Side-chain replacements in a nanobody against a DUF2147 protein

The target was a DUF2147 domain-containing protein from Pseudomonadota: MKISLKSISVGVALSTLSVAAMAADPIVGTWQTYEDNQPKAQVQISQTGSTFTGKIVAGNTEKAKSFVGKTVLTGVKAQGNGKYAGKAKDPRWGFGLGANISVSGSTLTLSVPVKGSQTWKKIK

The starting binder was a 121-residue nanobody: QVQLVESGGGLVQPGGSLRLSCAASGFTFSDYLMTWVRQAPGKGPEWIATIDDEGHIAYADSTKGRFTISRDNAKNTLYLQMTSLKPEDTALYYCARVRFLVIDDDPFKYRGPGTQVTVSS

Structure prediction before any mutation:
Amino acid sequence: MKISLKSISVGVALSTLSVAAMAADPIVGTWQTYEDNQPKAQVQISQTGSTFTGKIVAGNTEKAKSFVGKTVLTGVKAQGNGKYAGKAKDPRWGFGLGANISVSGSTLTLSVPVKGSQTWKKIK
Amino acid sequence: QVQLVESGGGLVQPGGSLRLSCAASGFTFSDYLMTWVRQAPGKGPEWIATIDDEGHIAYADSTKGRFTISRDNAKNTLYLQMTSLKPEDTALYYCARVRFLVIDDDPFKYRGPGTQVTVSS
Repeated sequence: MKISLKSISVGVALSTLSVAAMAADPIVGTWQTYEDNQPKAQVQISQTGSTFTGKIVAGNTEKAKSFVGKTVLTGVKAQGNGKYAGKAKDPRWGFGLGANISVSGSTLTLSVPVKGSQTWKKIK
Repeated sequence: QVQLVESGGGLVQPGGSLRLSCAASGFTFSDYLMTWVRQAPGKGPEWIATIDDEGHIAYADSTKGRFTISRDNAKNTLYLQMTSLKPEDTALYYCARVRFLVIDDDPFKYRGPGTQVTVSS
């Protein structure tokens, strides 16, 4: 139950609203990354409060598998209209860049100003 | 085109100091995260320090406290001040414009030819 304690005090209505199906934020889910059009890693984006975090949960290559558990997106916050901003971090050394994220349907575009972009696909 | 040219390397005795410079052109230097990397003979590349476009800095443990990265955006130049040099610091030092969030590929693809630092008693 996500909601405030007050909203749950009467359990009679729980049977299906369950929790609520407020649609999860479109960015929440598991996303496939690509480098040079080759699938590399799967990043699970989850929400805690108003902040989103992305962790590698699977790798398509042995090197990417070695990074499972590493955080690659941190401090990500929604800006409205499917836009987000935060930091993208290198999984091996931890240096990070400010990044902008745009989500449309099952497509996530991750970019830094003038430095380049990547497109990820939602797989779950 | 992206160009990075390192200078300031040379032969120094243990305990000595050097200041490396990296002249950048062909891109808007102030907008990019910049990195120093070294490679000793027979070894893979070793990350040393990174400075982002907002001035935040991270150092590798092996050089923390001895090396200082800085940038001068007006001169399009990256610096590495090295002190308390040890023989194990002997390597080719190069600067790189970091490729964004690469897992399998080379994050330091855009780099200069490097400047040799040799620390020898």

Numbering is sequential along each chain, not an antibody scheme. All structures and effects on binding are computed, so they are presumably reasonable guesses rather than measurements.

CDR3 covered most of the site. Its F100 lay against target A88, L97 and V112, I103 met target I56, A64 and F67, and D104 formed a salt bridge with target K40 and a hydrogen bond with T61. The loop's backbone bonded to target E35, R92 and Q118, while binder W47, P107 and F108 shared the target's aromatic W93/F95 patch. Each round modified the incumbent, the best design so far.

Round 1 tried V102→R, which was modelled as a stronger binder and became the incumbent. Arginine kept valine's backbone hydrogen bond to target R92 and also reached target E35. A longer, positive side chain plausibly suited this acidic spot.

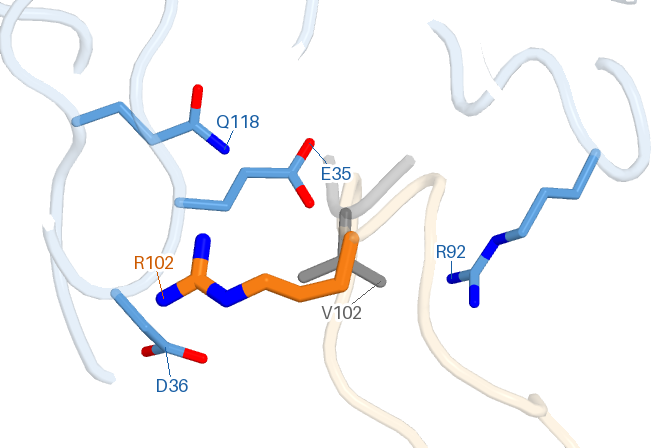
V102→R near target E35, D36, R92 and Q118, with the old side chain gray, the new one orange and target residues blue. Only one of the repeated predictions is pictured each time, with dashes for its possible hydrogen bonds; the discussion ignores those that don't recur across predictions.

With D52→F/V98→Y, the predicted interaction lost strength against the incumbent. Position 52 exchanged target P113 for F95, G96 and L97, and the tyrosine added a hydrogen bond to target D90. Binder R99, however, lost its bonds to target D36 and R92. Neither replacement could be blamed separately.

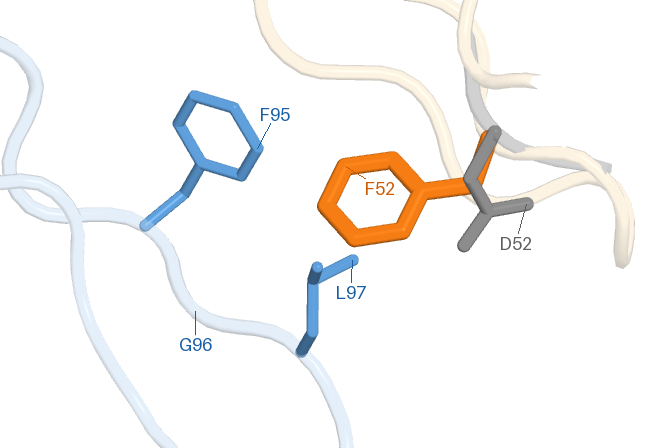
D52→F with target F95, G96 and L97.

L33→Y/V98→F was expected to leave the nanobody less able to bind. Y33 added target L97 to its V114 contact, but F98 gave up target W93 and only grazed L97. One or both rings may have been too bulky.

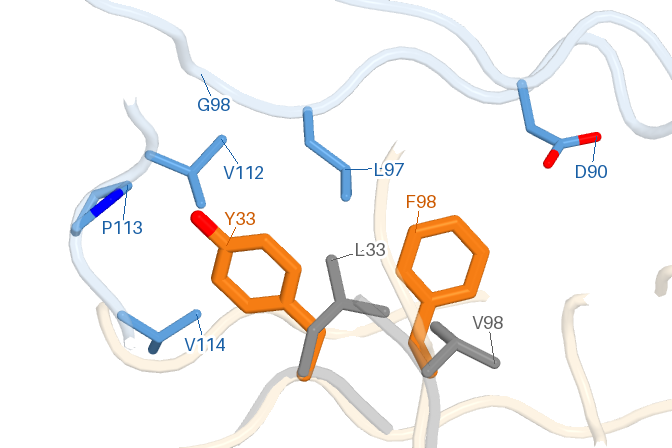
L33→Y/V98→F with target D90, L97, V112 and V114.

According to the model, P107→E left binding about the same, and it was not kept. Proline had rested on target W93, whereas glutamate found no lasting partner, suggesting that this contact was dispensable.

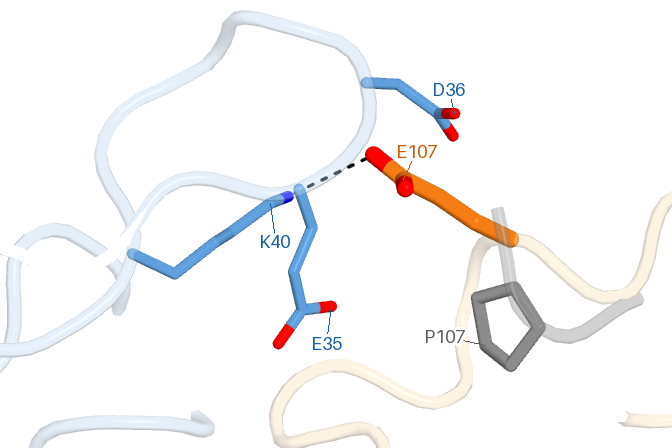
P107→E with target E35, D36 and K40.

Computationally, D104→W bound less favorably than the incumbent. Tryptophan bonded to target E35 and spread across A41, I56, A64 and F67, but sacrificed aspartate's links to target T61 and the charge of K40. The extra nonpolar contact apparently did not compensate.

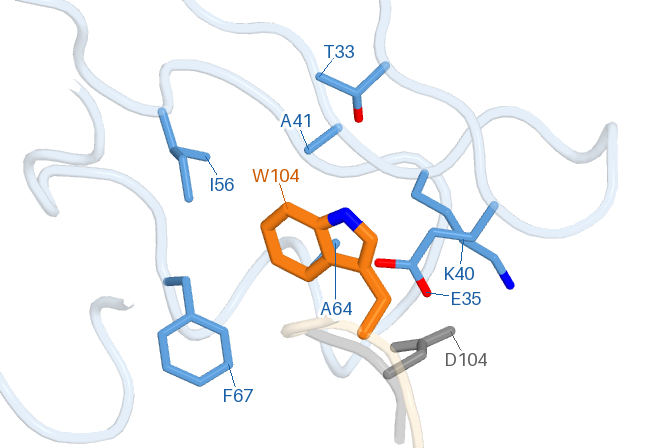
D104→W with target E35, K40, A41, I56, A64 and F67.

With A58→N in place, the binder was predicted to underperform the incumbent. Alanine had just brushed target F95, and asparagine held no stable contact. Binder T50 also left F95, and binder D31 lost its salt bridge to target K115, so the cost may have been indirect.

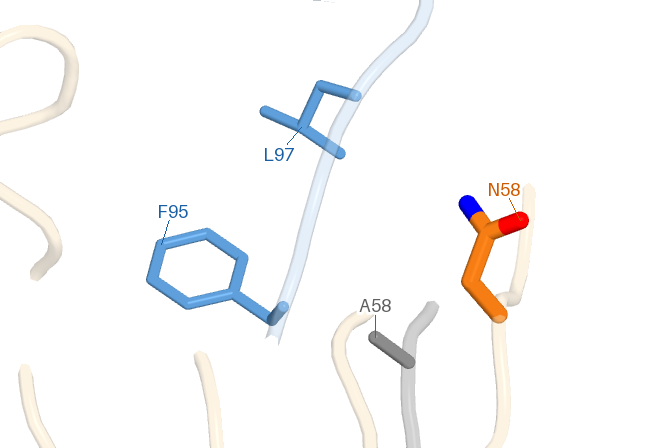
A58→N with target F95 and L97.

The D104→Y variant, modelled on the target, seemed a weaker binder. Like tryptophan, tyrosine reached target A41, A64 and F67 while losing the K40 salt bridge and T61 hydrogen bond, and here the pose shifted. Both results suggested a preference for a small polar residue.

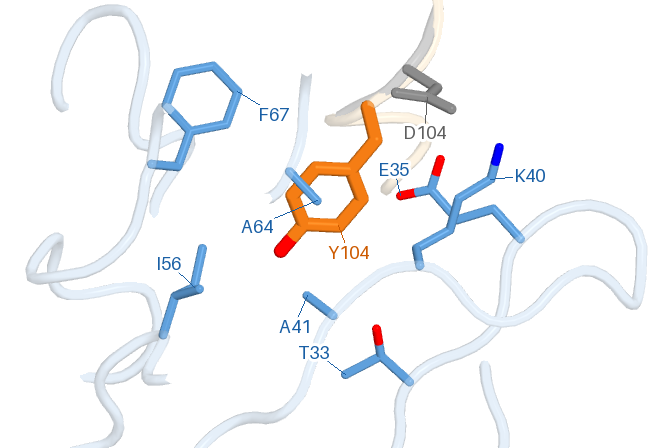
D104→Y with target E35, K40, A41, A64 and F67.

In round 8, D52→L strengthened the predicted interaction and was carried forward with R102. Aspartate had touched target P113, whereas leucine settled against L97 and V114, a sensible match of aliphatic surfaces. Binder D31 traded its salt bridge with target K115 for a hydrogen bond between their backbones, and binder Y32 also met that lysine.

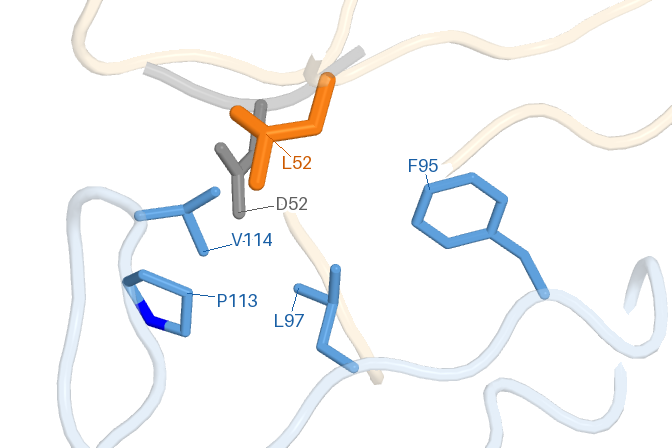
D52→L with target F95, L97, P113 and V114.

L33→V/T50→L was predicted to leave the nanobody far less able to bind. Position 50 stayed on target F95, but the shortened residue 33 left it for target K115. Binder H56 lost F95 too, and binder D31 lost its backbone bond to K115. The pair may have disturbed the fit around the target's ring.

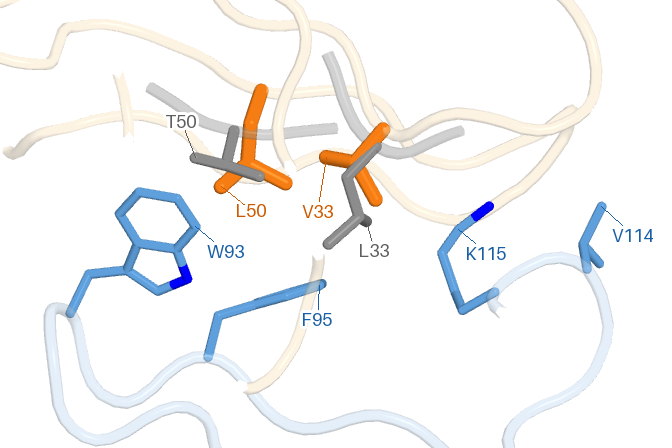
L33→V/T50→L with target W93, F95, V114 and K115.

In the model, A58→D left binding essentially unaffected, so alanine stayed. Aspartate retained the contact with target F95, added W93 and bonded to the backbone of G94. The cost of stripping water from a carboxylate may have offset these gains.

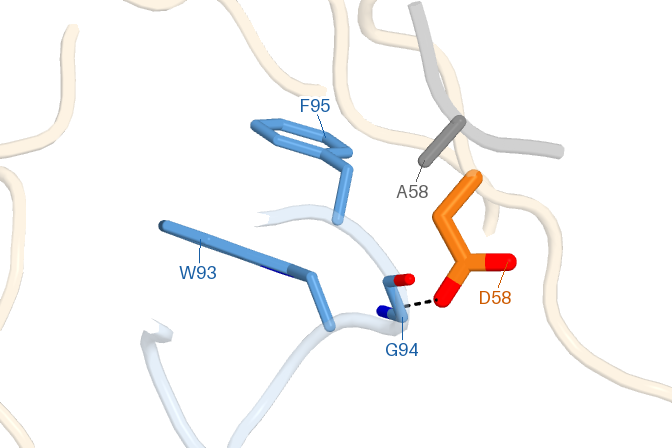
A58→D with target W93, G94 and F95.

The binder carrying D104→N was computed to bind comparably to the incumbent and was not adopted. Asparagine lost the salt bridge but still lay against target K40 and bonded to T61. Set beside the aromatic replacements, this suggested that size and hydrogen bonding mattered more than charge.

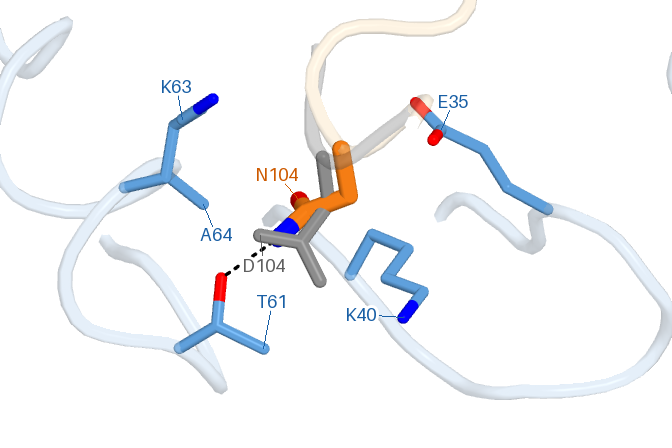
D104→N with target E35, K40, T61, K63 and A64.

With V98→A/R102→F in round 12, the binder outperformed the incumbent in the prediction and replaced it. Alanine still touched target W93. Phenylalanine preserved arginine's contact with target E35 and backbone bond to R92, and extended onto G116 and Q118. Binder F100 also gained a backbone bond to target K115. Positive charge at 102 was apparently unnecessary, although the gain could not be assigned to either replacement alone.

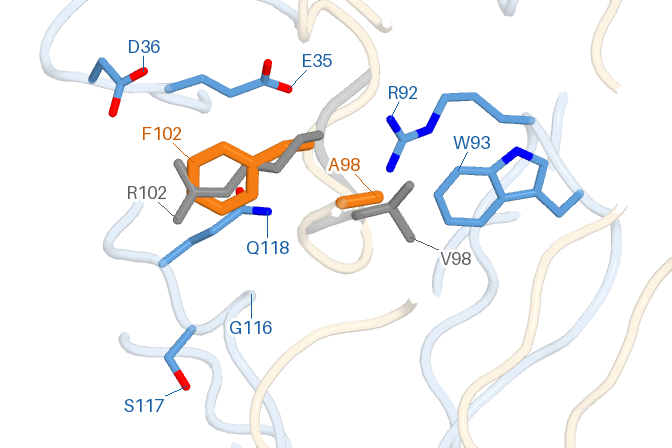
V98→A/R102→F with target E35, R92, W93, G116 and Q118.

The modelled E54→S variant appeared a far weaker binder. Neither side chain engaged the target consistently, so local contacts did not explain the result. Elsewhere, binder D31 lost its backbone bond to target K115, and binder Y32 lost touch with it.

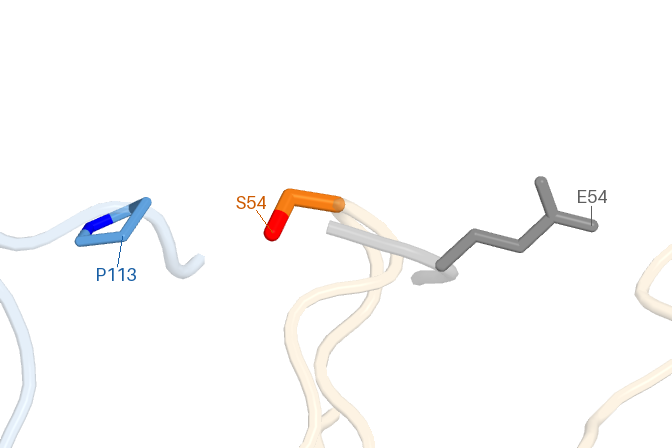
E54→S with target P113.

After F100→S, the predicted interaction lost a great deal of strength. Phenylalanine had nestled among target A88, K89, D90, F95, G96, L97 and V112, while serine merely skimmed K115 and Q118. The backbone bond to K115 disappeared and the nanobody shifted, as one would expect if the ring anchored the loop.

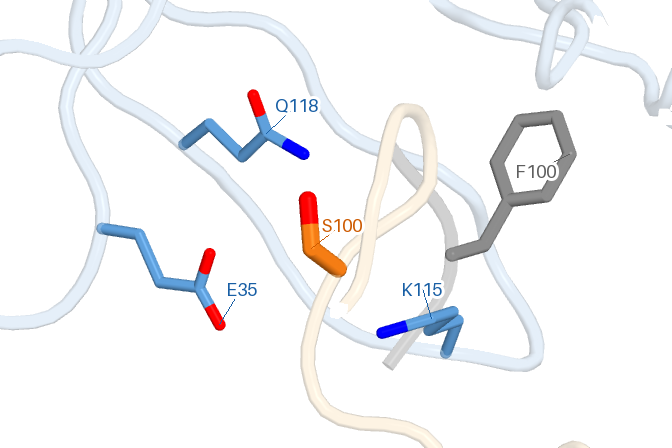
F100→S with target E35, K115 and Q118.

T50→I was expected to make the nanobody less able to bind. Isoleucine touched target W93 and F95 just as threonine had, but binder D31, Y32 and R99 lost interactions with target K115. As with leucine earlier, extra bulk here may have unsettled other parts of the interface.

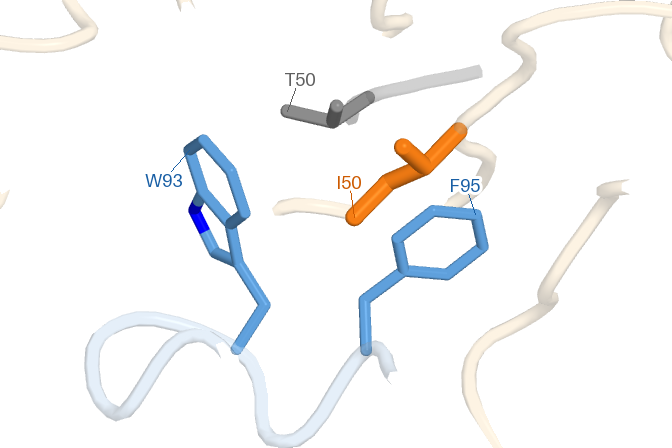
T50→I with target W93 and F95.

According to the model, D105→H sharply decreased binding. Aspartate had sat close to the like charges of target E35 and D36, yet made a backbone hydrogen bond to K63. Histidine kept no stable contact, and the backbone bonds from binder D31 and F100 to target K115 vanished. Those losses presumably outweighed any relief from repulsion.

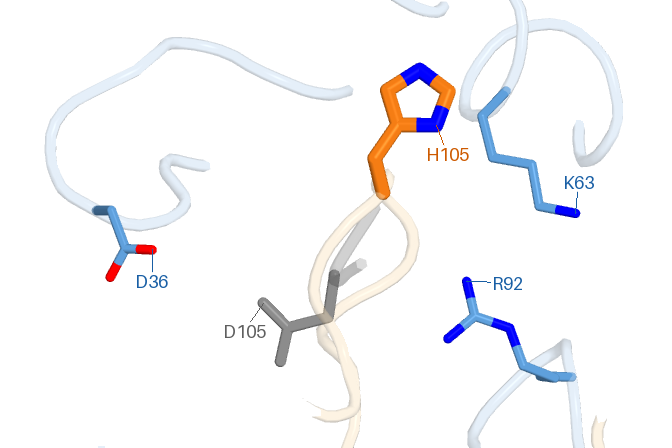
D105→H with target D36, K63 and R92.

Computationally, L52→F bound far less favorably than the incumbent. The ring kept target L97 but lost V114, and binder F100 lost its backbone bond to target K115. Consistent with the earlier pair containing F52, this spot seemed to favor leucine's shape over hydrophobic bulk as such.

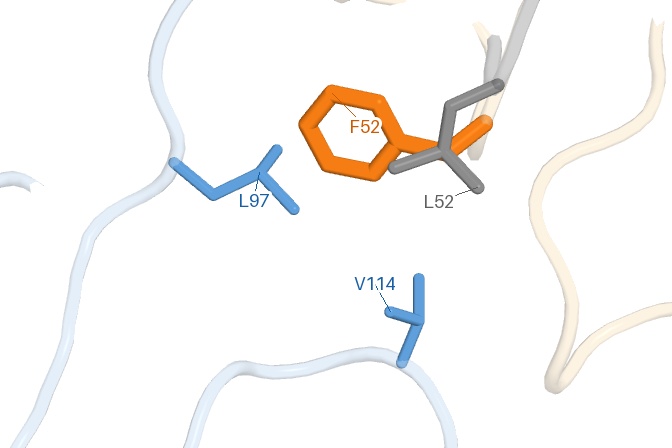
L52→F with target L97 and V114.

The best design came from round 12. It carried D52→L/V98→A/V102→F relative to the start and was predicted to bind far better, with a confidently modelled interface.

Its sequence was: QVQLVESGGGLVQPGGSLRLSCAASGFTFSDYLMTWVRQAPGKGPEWIATILDEGHIAYADSTKGRFTISRDNAKNTLYLQMTSLKPEDTALYYCARARFLFIDDDPFKYRGPGTQVTVSS

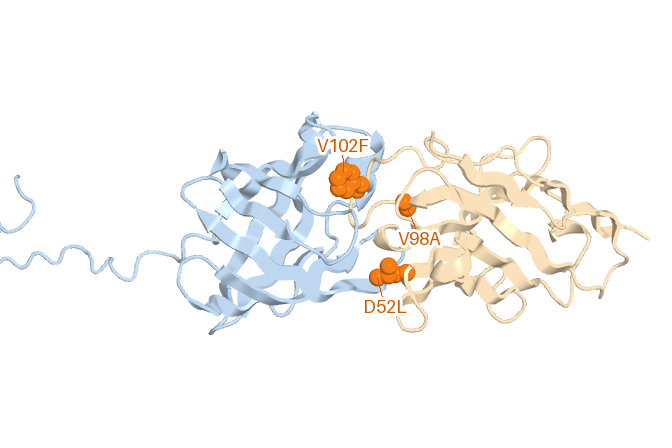
The final complex, with the target pale blue, the binder pale orange and side chains that differ from the start as orange spheres.

For this target, the predictions favor a CDR3 with an aromatic anchor at 100, nonpolar residues at 101 and 103, and backbone hydrogen bonds to target E35, D90, R92, K115 and Q118. Position 102 suits a side chain that reaches farther than valine, with phenylalanine faring best alongside alanine at 98. Position 104 suits a small polar residue, aspartate or asparagine, that bonds to target T61. Outside CDR3, they favor leucine at 52 against target L97 and V114, binder L33 and T50 on target W93 and F95, and binder D31 and Y32 beside target K115.

They disfavor serine at 100, rings at 52 or 104, larger aliphatic residues at 50 and asparagine at 58. Rings at 98 and replacements at 33 are suspect, though tested only in pairs. They also favor keeping binder E54 and D105, even though one looked idle and the other sat near like charges.